# Mutating a minibinder against a bacterial nucleotidyltransferase domain

The target is a bacterial nucleotidyltransferase domain-containing protein, possibly just one domain of it. The site is a helical surface with a strand and several loops beside it, and the binder has 75 residues.

Target sequence: MAADLKTISETIKNYANDVRHVMPVDKVILFGSYAKGTATEQSDIDICFFLQSFLGKRRVDILYELLELTHKYKGVYFEPTVFPTEEIERGNPFVQEILRTGIEL

Starting binder: QDLSEFLNSDYDTIIFDEEVGLFAFLRKKTKEVVFISKKGMLVFKSAKEFLKFVKENYPPYLRVAKFKLKRRLKR

A model of the two together, with the target as the first chain:
């Protein structure tokens, strides 16, 4: 269990780093069951990226890129989501809950 | 249009795009897909029927929907 958590934490940080290398990430928030400490080995890893800019791409295209970057991480199931950074200030209830309950990486 | 009933352990999220107003949820037990848009709600009895609908009506979402459904249906 403890070794599994350390390995999972390292994997999560590595995925976030992969994303930081290819798009302008301002903030990364781990949320959901992994942030709450209720995750099982079948749980998704819920991770939210806030981007400074979508660089003219549609949100769905960004999401696909985030999903493609997950292929190299065997044994874990990342569930990425993405918002522009300015969404933090707009009162979006989904974003506010992520920020309230999540762990910044 | 209360999405909270689909944000629980009975469903997996397949599409969640608030900017466009498009949402899709896979019911784990039945493998039905609930699709929600500004035009209302549709229920598809299978992922195959849902993906055909997405290909015809919302093509940019096809690859994401296929990716997420493939992963969920392997469980």
């Amino acid at each position: 269990m403890a070794a599994d958590l350390k390995t999972i934490s390292e994997t999560i940080k590595n995925y976030a780093n992969d994303v930081r290398h290819v798009m302008p990430v301002d903030k990364v928030i781990l949320f959901g069951s992994y942030a709450k400490g209720t995750a099982t080995e079948q749980s998704d890893i819920d991770i939210c990226f806030f981007l400074q800019s979508f660089l003219g791409k549609r949100r769905v295209d960004i999401l696909y890129e985030l999903l493609e970057l997950t292929h190299k991480y065997k044994g874990v199931y990342f569930e990425p989501t993405v918002f522009p950074t300015e969404e933090i200030e707009r009162g979006n209830p989904f974003v506010q809950e992520i920020l309230r309950t999540g762990i910044e990486l | 249009q209360d999405l909270s009933e689909f944000l629980n352990s009975d469903y997996d999220t397949i599409i969640f795009d608030e900017e466009v107003g498009l949402f899709a949820f896979l019911r784990k037990k039945t493998k039905e897909v609930v699709f929600i848009s500004k035009k209302g709600m549709l229920v598809f009895k299978s992922a195959k029927e849902f993906l055909k609908f997405v290909k015809e009506n919302y093509p940019p979402y096809l690859r994401v929907a296929k990716f997420k459904l493939k992963r969920r249906l392997k469980r």

Every structure and binding outcome here is a computational prediction, not a measurement.

The binder's second helix initially lies against target V60, Y64, L67 and H71, and its positively charged end reaches target D44 and E79. All mutations are in the binder, each mutant being built on the best design so far.

## 1. E18T and F67G

Binder E18, in a loop, grazes target R59 and N92, while F67, in the second helix, rests against target L67 and H71.

Relative to the starting design, the pair is predicted to weaken the association greatly. No reliable binding mode emerges. Glycine removes the aromatic ring and tends to destabilize helices, a plausible cause, though E18T may contribute.

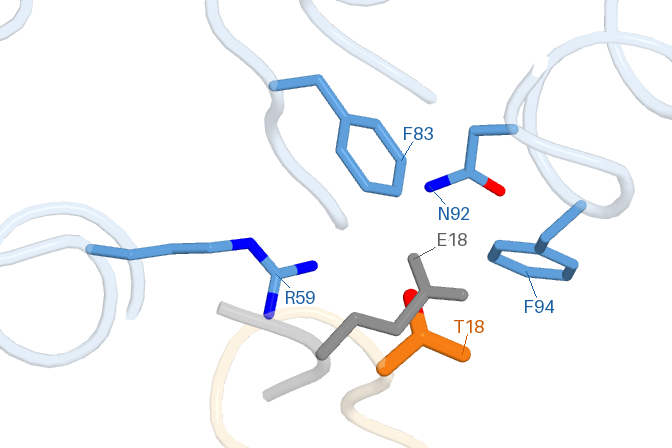
E18T near target R59, F83, N92 and F94, with the old side chain gray, the new one orange and target residues blue. Here and below, any dashes link polar atoms that lie close in one sampled model; some don't hold up in repeat predictions, and the text doesn't count them.

## 2. D17K and R71I

Binder D17, on the first strand, brushes target R59. Binder R71 forms salt bridges with target D44 and E79, hydrogen-bonds to the backbone of Y77 and F78, and leans on Y77.

Predicted recognition of the target is far poorer than in the starting design, and the binder's placement becomes uncertain. Isoleucine cannot make polar side-chain contacts, and lysine may be repelled by target R59.

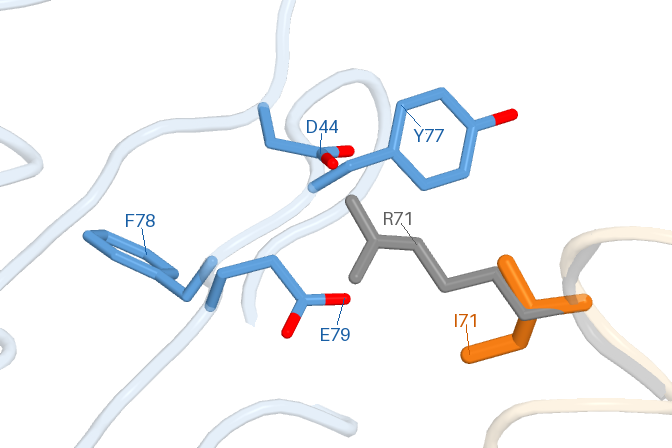
R71I overlaid on the earlier pose, with target D44, Y77, F78 and E79.

## 3. Y61R and F67Y

Both positions are in the second helix, with Y61 against target V60 and F67 against target L67 and H71.

The predicted effect is much weaker binding, with no dependable pose. Arginine may suit the hydrophobic valine poorly, particularly with target R58 and R59 nearby, or the added hydroxyl at binder position 67 may not fit.

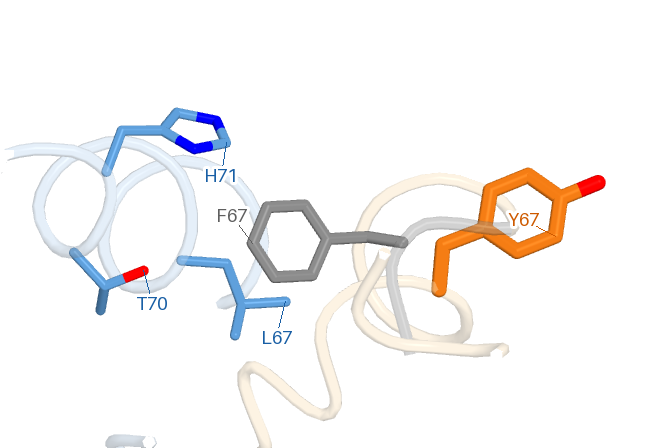
F67Y overlaid on the earlier pose, with target L67, T70 and H71.

## 4. P60W and R63K

In the same helix, P60 touches target R58 and R63 lies along target Y64.

Binding is expected to deteriorate sharply, and the complex is not modelled with confidence. Tryptophan may be too bulky for proline's place, while lysine keeps the charge but lacks arginine's flat guanidinium group, which suits aromatic neighbors.

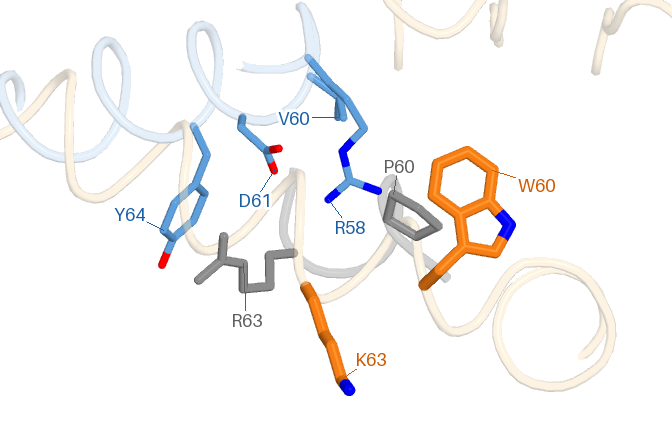
P60W and R63K overlaid on the earlier pose, with target R58, V60, D61 and Y64.

## 5. F16D and Y61W

Binder F16, on the first strand, only skims target R59, and Y61 contacts target V60.

Compared with the starting design, these mutations greatly weaken the predicted association, leaving no trustworthy pose. Replacing a hydrophobic strand residue with aspartate could disturb the binder's fold, and tryptophan could crowd target V60.

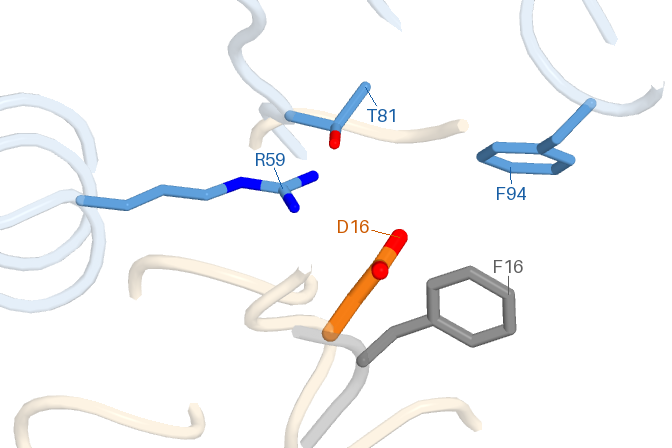
F16D overlaid on the earlier pose, with target R59, T81 and F94.

## 6. D17Q and E18D

Both binder residues lightly touch target R59, and E18 also grazes target N92.

Recognition is predicted to be far poorer, with no settled placement. Losing a negative charge beside target R59 might matter, but such faint contacts hardly explain so large a drop.

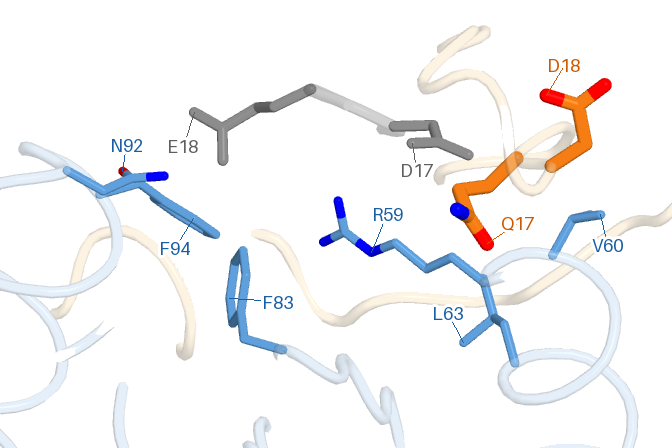
D17Q and E18D overlaid on the earlier pose, with target R59, V60, L63, F83, N92 and F94.

## 7. I15L and R27E

These residues sit on the binder's first and second strands, and neither has a consistent target contact.

Binding is expected to get much weaker, and no convincing complex forms in the model. The contacts offer no explanation, though an effect on the binder's own sheet is possible.

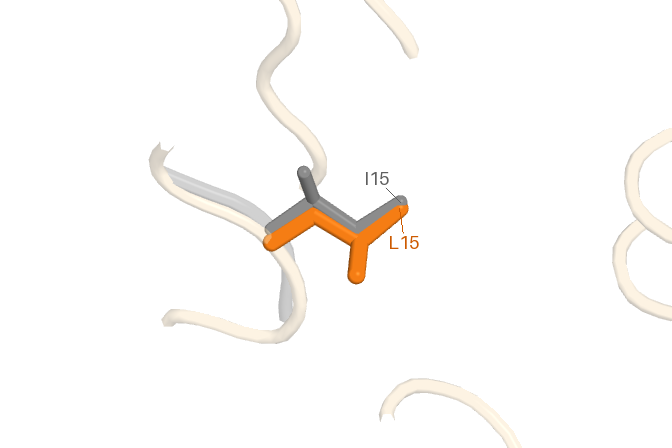
I15L, with no target residue close enough to draw.

## 8. R71Q and R72K

Both arginines, late in the second helix, form salt bridges with target D44 and E79. R71 also touches target Y77 and hydrogen-bonds to the backbone of Y77 and F78.

Predicted binding improves greatly, and this becomes the best design so far, carrying both mutations forward. Binder Q71 keeps only the contact with target Y77, while K72 preserves the salt bridges. Binder R75 gains a hydrogen bond to the backbone of target Q42 and settles against Y77. Thinning the cluster of positive charges may let the remaining ones sit better, but neither mutation is tested alone.

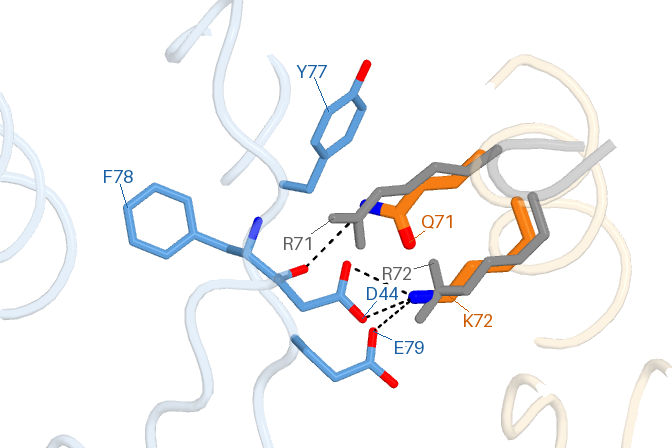
R71Q and R72K with target D44, Y77, F78 and E79.

## 9. Y61I and R63V

Binder Y61 contacts target V60. Binder R63 lies on target Y64 and now also forms a salt bridge with target D61.

Relative to the best design so far, the modelled association weakens greatly and the pose is uncertain. Valine cannot make that salt bridge, and both replacements are beta-branched, which may suit the helix less well.

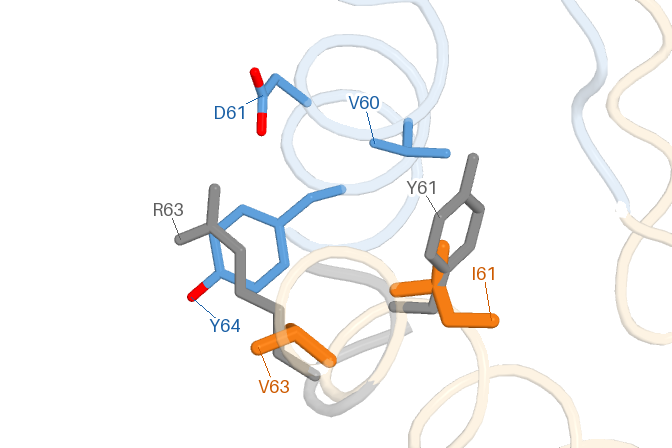
Y61I and R63V with target V60, D61 and Y64.

## 10. R63D and F67D

Binder R63 engages target D61 and Y64, and F67 covers target L67 and H71.

Predicted recognition is far poorer, without a credible binding mode. The aspartates would put negative charge near target D61 and against the hydrophobic L67, both probably unfavorable.

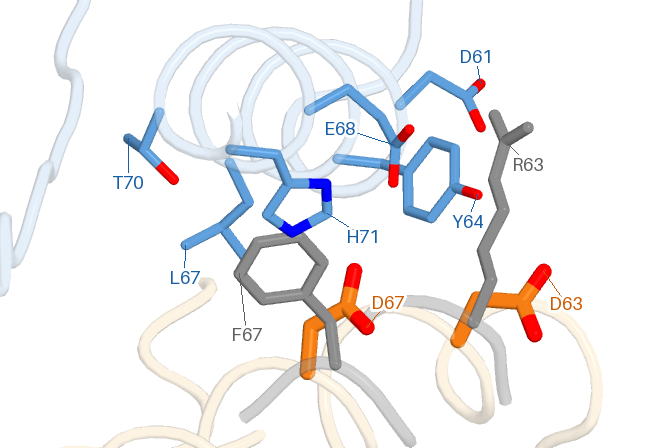
R63D and F67D with target D61, Y64, L67, E68, T70 and H71.

## 11. K72E and R75T

Binder K72 pairs with target D44 and E79. The terminal R75 pairs with target D44, hydrogen-bonds to the Q42 backbone and rests on Y77.

The computed result is much weaker binding, with no reliable placement. Glutamate probably repels the target's acidic patch, and threonine has neither arginine's charge nor its reach.

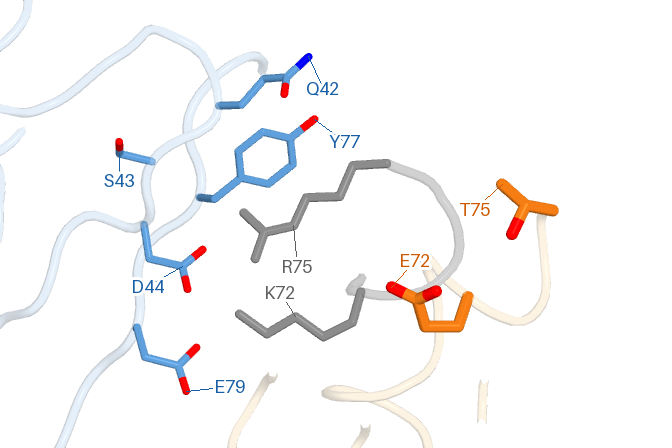
K72E and R75T overlaid on the earlier pose, with target Q42, S43, D44, Y77 and E79.

## 12. F16I and R75Y

Binder F16 brushes target R59, while R75 engages target Q42, D44 and Y77.

Binding is predicted to deteriorate severely, and the model cannot place the binder with confidence. Tyrosine cannot replace the salt bridge to target D44, and isoleucine may alter packing around the binder's strand.

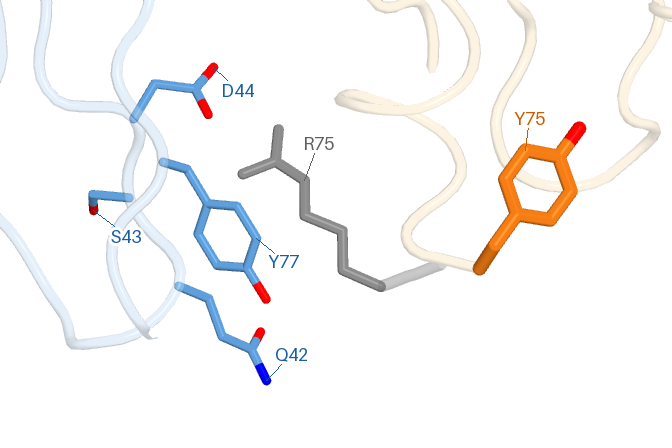
R75Y overlaid on the earlier pose, with target Q42, S43, D44 and Y77.

## 13. D2N and R27N

Neither D2, near the binder's N-terminus, nor R27, on its second strand, touches the target consistently.

The pair is predicted to weaken the association greatly, leaving the pose unresolved. Interface contacts do not explain this. Mutant 7 also replaces R27, hinting at a structural role, but each time another mutation comes with it.

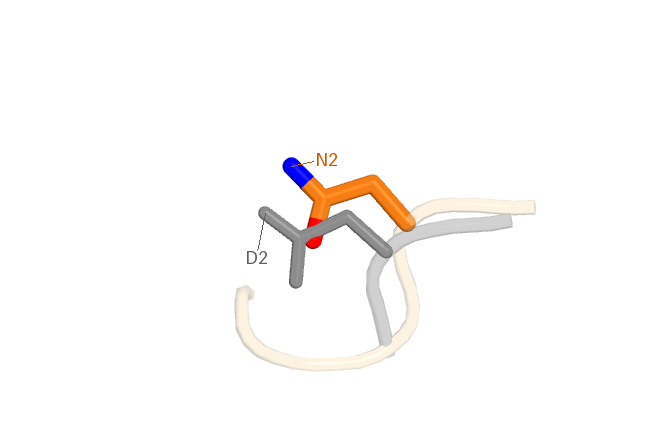
D2N, with no target residue near enough to show.

## 14. P60V and R63Y

Binder P60 touches target R58, and R63 engages target D61 and Y64.

Modelled recognition is far poorer than in the best design so far. The new valine meets target V60, and the tyrosine lies against target Y64 and L67, hydrogen-bonding to E68 and H71. However, the salt bridge to target D61 is gone, binder V64 loses target V60 and Y64, and binder K68 loses target L67. Binder E18 also approaches the like-charged target E87. The new contacts seem to come at the expense of the helix's original fit.

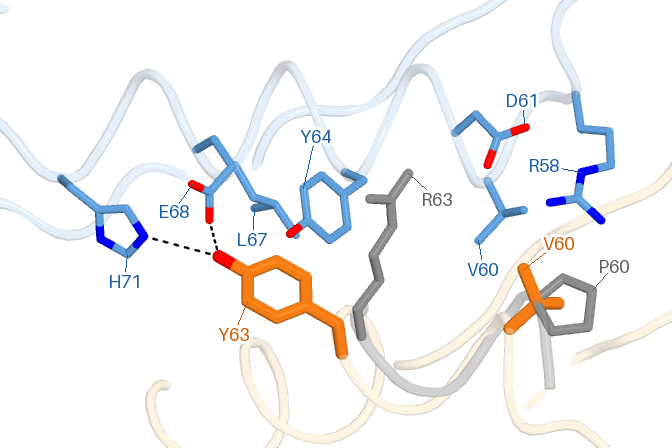
P60V and R63Y with target R58, V60, D61, Y64, L67, E68 and H71.

## 15. D12Y and E18Y

Binder D12, on the first strand, sits near the like-charged target D44. Binder E18 hydrogen-bonds to target N92 in the current design.

Binding is expected to get stronger, so both mutations stay in the new best design so far. Binder Y12 has no consistent target contact, while Y18 lies against target R59 and F83 and hydrogen-bonds to E87. Relief of repulsion near target D44, the new aromatic contacts, or both could be responsible, despite binder E19 now lying near target E87.

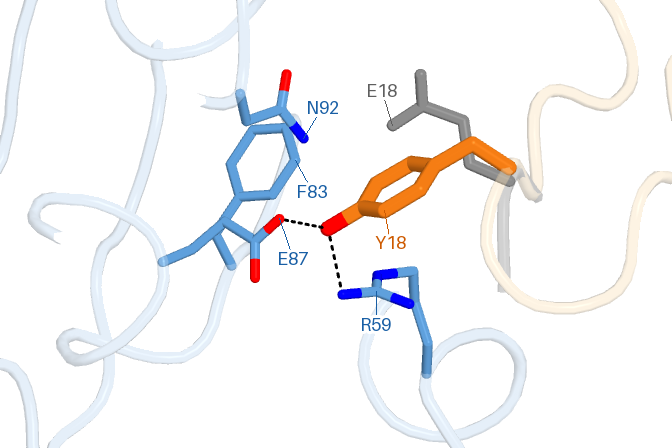
E18Y with target R59, F83, E87 and N92.

## 16. R63W and R75Q

Binder R63 contacts target D61 and Y64, and R75 contacts target Q42, D44 and Y77.

Modelled binding deteriorates greatly, with no dependable pose. Both replacements are neutral, so the loss of salt bridges at separate parts of the site is a likely cause.

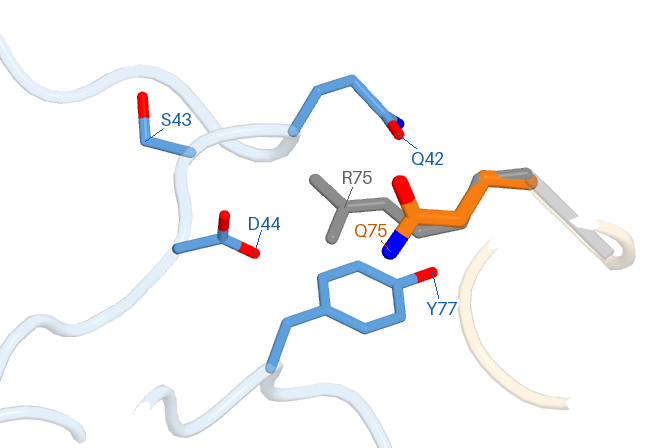
R75Q overlaid on the earlier pose, with target Q42, S43, D44 and Y77.

## 17. E19P and R75E

Binder E19, in a loop, is close to the like-charged target E87. Binder R75 engages target Q42, D44 and Y77.

Relative to the best design so far, the predicted association weakens greatly. Binder P19 gains contact with target R59 and F83, but E75 merely grazes target Y77, and binder V64 loses target V60. Reversing the charge beside target D44 plausibly outweighs any gain in the loop.

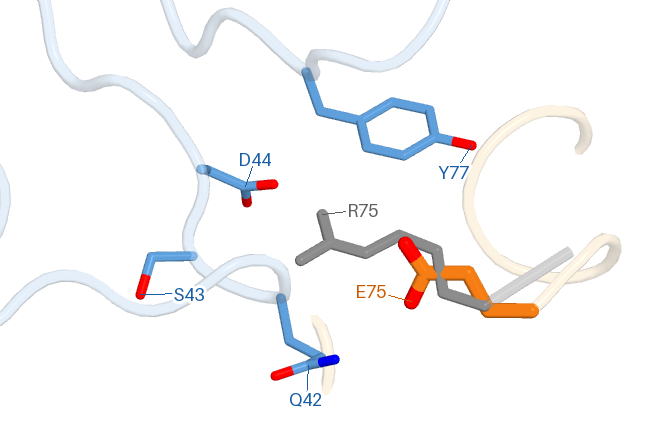
R75E with target Q42, S43, D44 and Y77.

## 18. D17L and R75K

Binder D17 lightly touches target R59, and R75 again starts from its contacts with target Q42, D44 and Y77.

Recognition is predicted to be far poorer, and the placement is uncertain. Since lysine keeps the charge, arginine's shape and hydrogen bonding may matter too. Alternatively, the cost may lie in removing the acid near target R59.

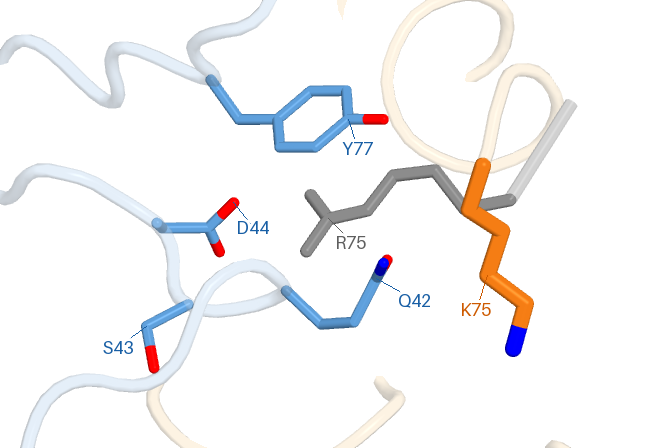
R75K overlaid on the earlier pose, with target Q42, S43, D44 and Y77.

## 19. Y18D and S46T

Binder Y18 lies against target R59 and F83 and hydrogen-bonds to E87. Binder S46, in another loop, has no consistent target contact.

The predicted effect is stronger binding, and both mutations are kept. Binder D18 forms a salt bridge with target R59, hydrogen-bonds to N92 and touches F94. It is near the like-charged target E87, but binder E19 no longer is. T46 still makes no steady contact, which suggests D18 as the cause without proving it. The same aspartate appears in mutant 6, so its value may depend on keeping D17 or on the intervening mutations.

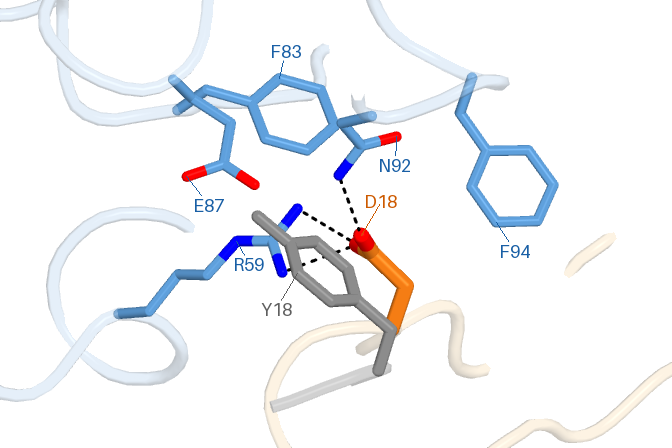
Y18D with target R59, F83, E87, N92 and F94.

## What this target wants

The best design overall is mutant 19, carrying D12Y, E18D, S46T, R71Q and R72K relative to the start. Its interface is modelled with confidence, and it is predicted to bind far better than the starting design.

Final binder: QDLSEFLNSDYYTIIFDDEVGLFAFLRKKTKEVVFISKKGMLVFKTAKEFLKFVKENYPPYLRVAKFKLKQKLKR

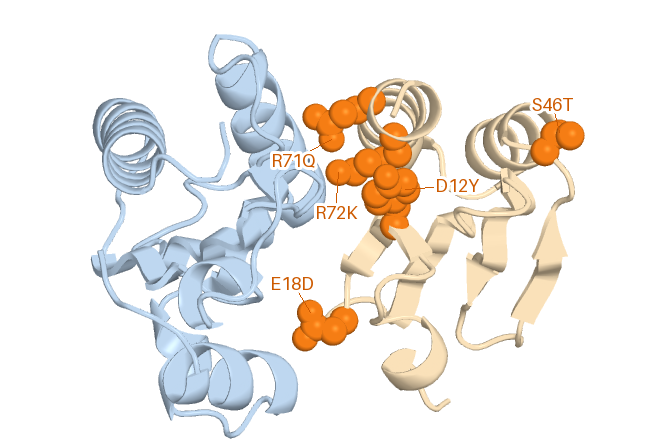
The final complex, with the target pale blue, the binder pale orange and side chains that differ from the start as orange spheres.

The predictions favor a helix with a hydrophobic face: binder P60 against target R58, and Y61, V64 and F67 covering target V60, Y64 and L67, with F67 also reaching H71. Arginine at binder position 63 adds a salt bridge to target D61 while lying along Y64.

At the helix's end, they favor positive charge, with binder K68 facing target E79, K72 facing D44 and E79, and R75 engaging Q42, D44 and Y77. Position 71 can be a neutral glutamine, at least alongside K72.

At the other side of the site, they favor short acids at binder positions 17 and 18 for target R59, with D18 also hydrogen-bonding to N92, and hydrophobic binder L3 and F16 against target F94.

The models argue against acids near target D44, D61 and E79, and against replacing binder P60, Y61, R63, F67 or R75, or even the noncontacting R27. Because every mutant changes two positions, these preferences are inferences rather than isolated effects.